Side-chain substitutions in a minibinder against ribosome-binding factor A

A tryptophan on a strand is the landmark of this site on Chlamydia pneumoniae ribosome-binding factor A, with helices and loops supplying much of the surrounding surface. All structures and outcomes here are computed predictions, and none comes from an assay.

Target: MTENRRIKRVNALLQEAIAKVILKDVKHPKISNLWITVTRVSLSKDLHSARVYVSVMPHENTKEEALEALKVSAGFIAHRASKNVVLKYFPELHFYLDDIFSPQDYIENLLWQIQEKEKS

Starting binder: QSFRQIVVEELDDVDLTAESLAALEAIMKFFYETVGDPKSEEAFKIMRKVMKAFKKIIKKDIKKALGVAAKFAKKPGATSEEFAEEMEKLAQ

Co-folded model of the target and the binder:
Amino acid sequence: MTENRRIKRVNALLQEAIAKVILKDVKHPKISNLWITVTRVSLSKDLHSARVYVSVMPHENTKEEALEALKVSAGFIAHRASKNVVLKYFPELHFYLDDIFSPQDYIENLLWQIQEKEKS
Amino acid sequence: QSFRQIVVEELDDVDLTAESLAALEAIMKFFYETVGDPKSEEAFKIMRKVMKAFKKIIKKDIKKALGVAAKFAKKPGATSEEFAEEMEKLAQ
Repeated sequence: MTENRRIKRVNALLQEAIAKVILKDVKHPKISNLWITVTRVSLSKDLHSARVYVSVMPHENTKEEALEALKVSAGFIAHRASKNVVLKYFPELHFYLDDIFSPQDYIENLLWQIQEKEKS
Repeated sequence: QSFRQIVVEELDDVDLTAESLAALEAIMKFFYETVGDPKSEEAFKIMRKVMKAFKKIIKKDIKKALGVAAKFAKKPGATSEEFAEEMEKLAQ
């Protein structure tokens, strides 16, 4: 397995674990009634931190408050997510908004990936 | 009450994978773009129908759930009610 494939796999595992925690475990009042999508995770080169990009729905002036709530919850999210991922050291999480997320492109890319795996 | 609370309630006993989470994210985006009032009882009823169907579909074939979401994302004027009916058909 190449280093690039290993990093992509780790990013995917982080995205899954973090998304589950945000969905099921985070009870912060500024995000409990919102839908938060983890659109991308980017692990740092030294593996000690990860950038977590999120999209917030519905689209209102609450997304900045939701982002701040995620930032203050970062330790809780990391602690809970670390129980579902086999890593020696779980990275420190840093949250950013992803306002250019396109669900149509996202769905099409996922369908393409699934079809490619079935053909291999 | 919210869409998020409904999703958590309906999918509480499901172990979501990367693929099922991606399908769920796409479904939720479609719903927020097509439903008129996301706080209405009608929207909540439709969301529950969709989540119950989704739960059954992901136990069988997650590709079908993504396919329906992709079909409706490409169809201008598609409604959340039409989406729910298609999801229920696939869940059978």

Initially, binder Val7, Leu24, Met28 and Tyr32 gather around target Trp35. Binder Glu25 hydrogen-bonds to target Trp35 and Thr37, and binder Arg4 to the target backbone at Ile22, Leu23, Val26 and Ser32. Every substitution is in the binder, and each mutant is compared with its parent, the best design so far.

1. Ser2 to Thr, Arg4 to Phe, Ala22 to Val and Glu25 to Ile are together strongly disfavored by the calculation. The mutant cannot be placed reliably on the target. Phenylalanine cannot make arginine's hydrogen bonds to the target backbone, nor isoleucine those to target Trp35 and Thr37. These are plausible causes, but no substitution is tested alone. The starting design remains the parent.

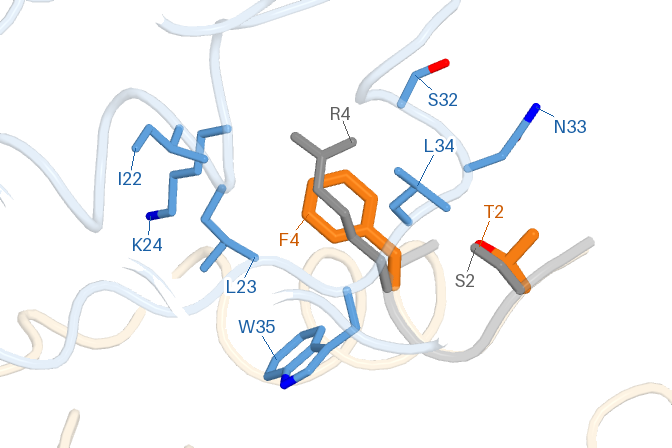
Arg4 to Phe and Ser2 to Thr near target Leu23, Ser32, Asn33 and Trp35, with old side chains gray, new ones orange and target residues blue. Each close-up shows one of several predicted models, with close polar atoms joined by dashes; only those that persist from model to model count as bonds in the text.

2. Lys39 to Glu leaves predicted binding about the same. This loop lysine has no lasting target contact, and glutamate only grazes target Asn33, so the charge reversal is probably too peripheral to matter. Lysine stays.

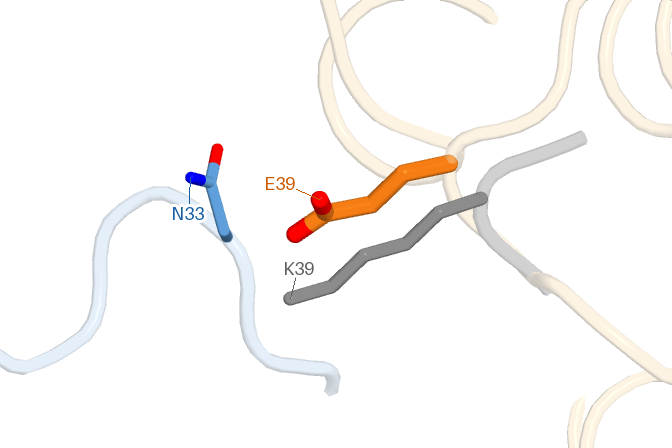
Lys39 to Glu beside target Asn33.

3. With Tyr32 to Trp, the modelled interface deteriorates. The tyrosine on helix 2 lies against target Trp35, Met57 and Pro58, whereas tryptophan keeps Met57 and Pro58 but loses Trp35. The larger ring seems to fit this junction less well, and tyrosine is retained.

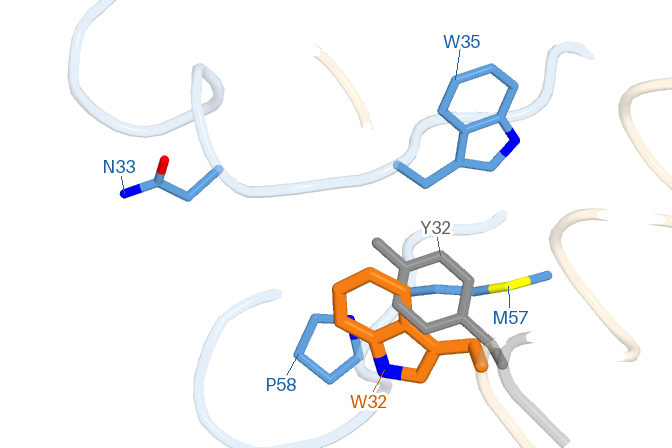
Tyr32 to Trp with target Trp35, Met57 and Pro58.

4. Glu25 to Asp is predicted to improve binding. From helix 2, aspartate keeps the hydrogen bonds to target Trp35 and Thr37 and still rests on Thr37, though it gives up packing against Trp35. Being a methylene shorter, it may make those bonds with less flexibility to surrender. This mutant becomes the parent.

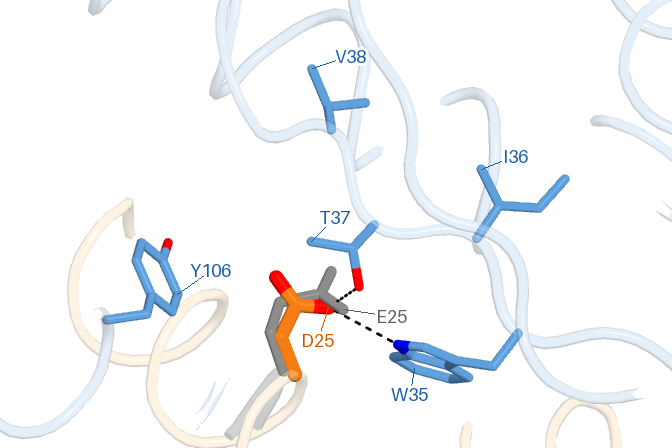
Glu25 to Asp near target Trp35, Thr37 and Tyr106.

5. The calculation is essentially indifferent to Ala73 to Ser. On helix 4, alanine's glancing contact with target Gln104 becomes closer packing with serine. The extra hydroxyl apparently adds too little to count, and the substitution is dropped.

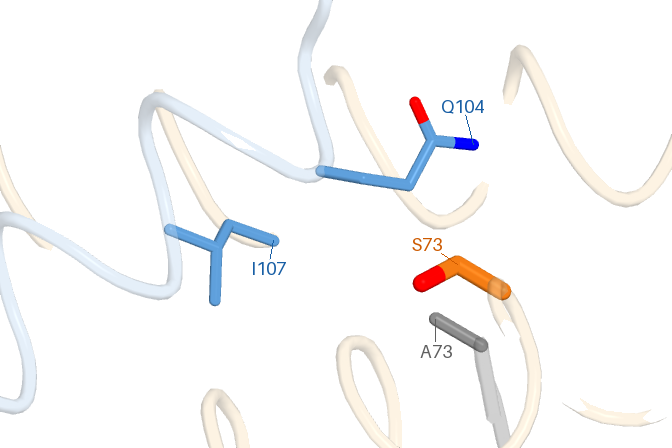
Ala73 to Ser beside target Gln104 and Ile107.

6. Leu16 to Glu, Ala22 to Asp, Asp25 to Ser and Lys74 to Asn together make little difference to predicted binding. In the binder's loop, Glu16 keeps the backbone hydrogen bond to target Lys20 and adds a salt bridge to target Lys24. Binder Asp22 loses target Tyr106, Ser25 preserves the hydrogen bonds to target Trp35 and Thr37, and Asn74 only skims the target. Gains and losses may cancel, and the parent stands.

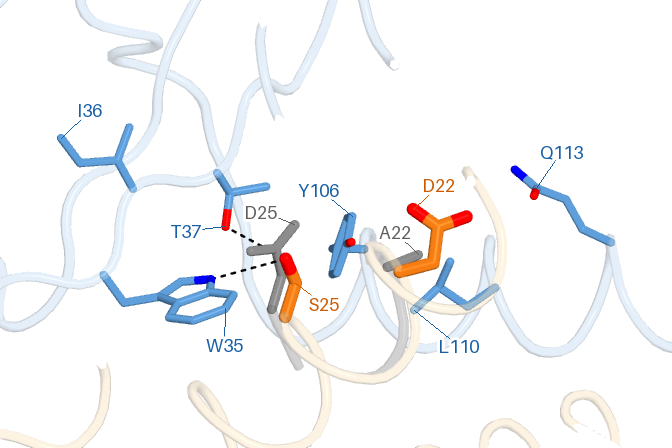
Asp25 to Ser and Ala22 to Asp with target Trp35, Thr37, Tyr106 and Leu110.

7. Gly67 to Lys is slightly favored by the calculation. Glycine on helix 4 hardly reaches target Leu111, while lysine packs against it. Lysine's long hydrocarbon stem can cover a hydrophobic neighbor, and it also suits a helix better than glycine does. Either effect could contribute, and the substitution is carried forward.

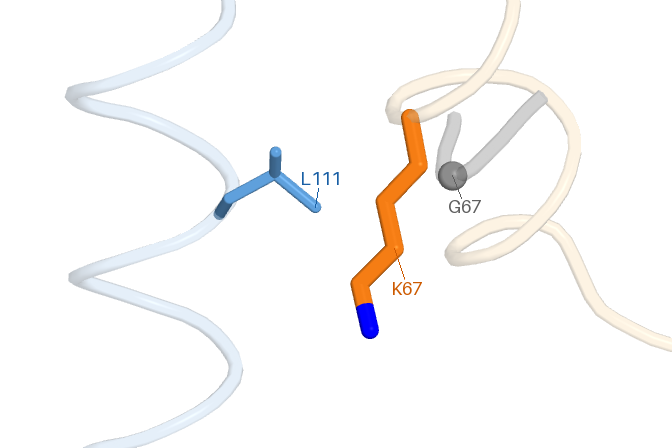
Gly67 to Lys beside target Leu111.

8. Val7 to Ile is predicted to impair binding. Both side chains sit against target Trp35 from helix 1, but in the mutant, neighboring binder Val8 loses target Leu23. The extra bulk may nudge the helix out of place. New hydrogen bonds appear elsewhere, however, so the contacts give no clean explanation. Valine stays.

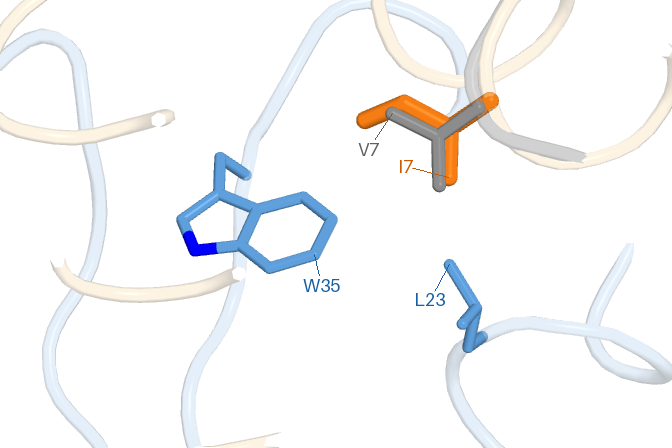
Val7 to Ile with target Leu23 and Trp35.

9. The calculation disfavors Leu11 to Trp. Leucine on helix 1 just brushes target Lys24, and tryptophan finds no stable partner on the target. Among other shifts, binder Val8 leaves target Leu23 and binder Asp15 loses its salt bridge to target Lys20. The big ring may disturb the local packing, and it is not kept.

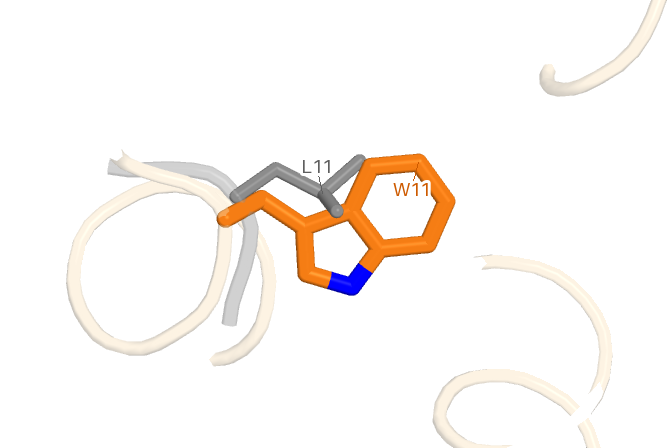
Leu11 to Trp, with no target residue near enough to be drawn.

10. When Val7 to Lys, Ala22 to Gly, Leu24 to Phe and Lys74 to His are combined, the modelled interface deteriorates. Binder Lys7 and Phe24 still meet target Trp35, and Lys7 hydrogen-bonds to the target backbone at Ser32 and Leu34. Meanwhile, binder Arg4 loses its bonds to target Ile22 and Leu23, perhaps displaced by the new positive charge. Binder Gly22 has little hold on target Tyr106, and His74 trades a salt bridge with target Glu108 for a hydrogen bond to target Gln104. The effects cannot be separated, and the whole set is discarded.

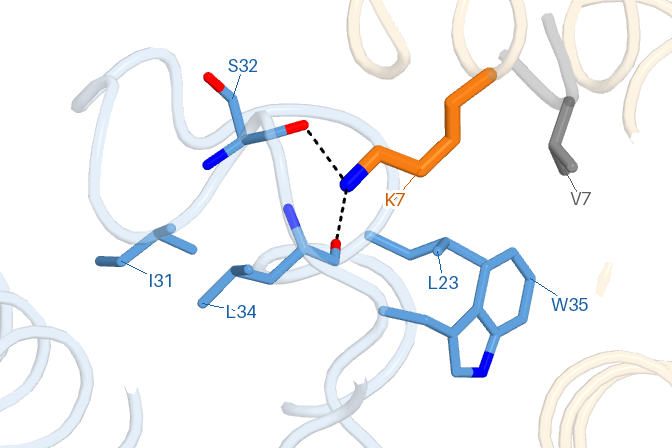
Val7 to Lys among target Leu23, Ser32, Leu34 and Trp35.

11. Asp25 to Thr slightly improves the modelled interface. Threonine maintains the hydrogen bonds to target Trp35 and Thr37 and extends its packing to target Pro103. Its advantage is probably that it pairs a hydroxyl with a methyl group, serving polar and nonpolar neighbors at once. This mutant is the new parent.

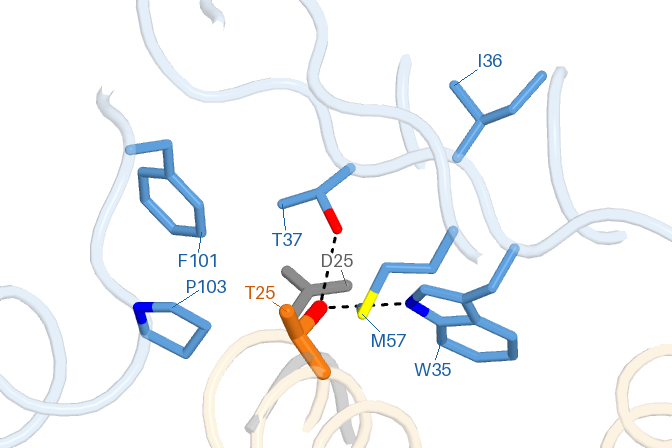
Asp25 to Thr with target Trp35, Thr37 and Pro103.

12. Predicted binding is about level after Lys74 to Ser. The lysine on helix 4 leans on target Gln104 and forms a salt bridge with target Glu108, while serine retains only a faint contact with Gln104. The bridge seems to contribute little, as is common where water competes for the charges. The parent keeps lysine.

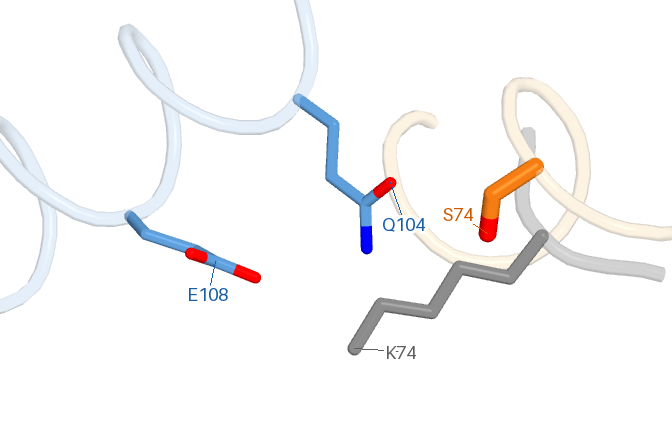
Lys74 to Ser near target Gln104 and Glu108.

13. Gln1 to Pro, Glu19 to Lys, Ala70 to Leu and Ala73 to Leu are jointly favored by the calculation. All the old residues make only marginal contact. Now binder Leu70 lies across target Gln104, Ile107 and Glu108, Leu73 meets target Gln104, and Lys19 on helix 2 reaches target Ile114. Binder Pro1 has no consistent partner. Fuller coverage of the target's C-terminal helix is the likely benefit, though no single substitution can be credited. All four are carried forward.

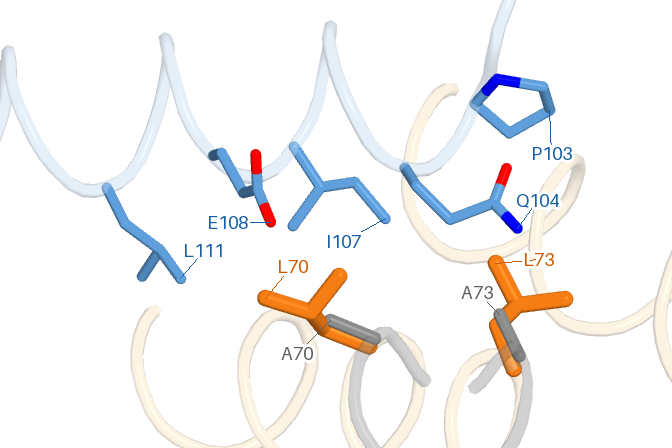
Ala70 to Leu and Ala73 to Leu with target Gln104, Ile107 and Glu108.

14. Asp15 to Ala is roughly neutral in the calculation. This loop position loses its salt bridge to target Lys20, and the backbone of binder Val14 loses its hydrogen bond to target Lys24. Both appear dispensable, so the lost bridge alone is unlikely to explain the result for Leu11 to Trp. Aspartate stays.

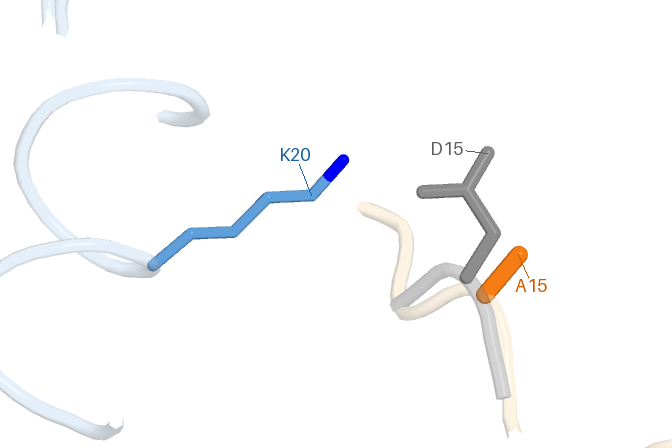
Asp15 to Ala beside target Lys20.

15. Leu11 to Gln has no appreciable effect on predicted binding. Like leucine, glutamine only brushes target Lys24. Set beside the tryptophan mutant, this suggests that the position tolerates polarity more readily than bulk. The parent is unchanged.

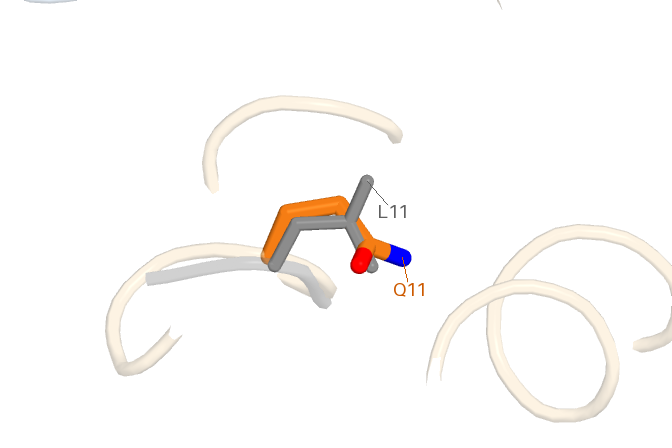
Leu11 to Gln, with no target residue within drawing range.

The best design is mutant 13, which the calculation favors over the start by a large margin. It carries Gln1 to Pro, Glu19 to Lys, Glu25 to Thr, Gly67 to Lys, Ala70 to Leu and Ala73 to Leu.

Final binder: PSFRQIVVEELDDVDLTAKSLAALTAIMKFFYETVGDPKSEEAFKIMRKVMKAFKKIIKKDIKKALKVALKFLKKPGATSEEFAEEMEKLAQ

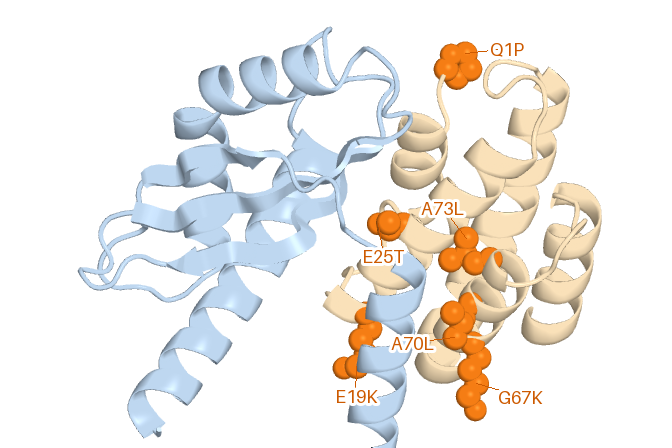
The final complex, with the target pale blue, the binder pale orange and side chains that differ from the start as orange spheres.

For this target, the predictions favor a short hydrogen-bonding side chain at binder position 25, facing target Trp35 and Thr37: threonine is slightly ahead of aspartate, which is plainly ahead of glutamate. Around target Trp35 they favor a close hydrophobic fit, supplied by binder Val7, Leu24 and Met28, with binder Tyr32 covering target Met57 and Pro58. Binder Arg4 appears to anchor helix 1 to the target backbone, although it is never changed alone.

Along the target's C-terminal helix, the predictions favor side chains with hydrocarbon reach: binder Lys67 and, as a group, Lys19, Leu70 and Leu73. The salt bridges from binder positions 15 and 74 seem individually optional. The predictions argue against added bulk at binder positions 7, 11 and 32 and, on the evidence of a combined mutant only, against making positions 4 and 25 both hydrophobic.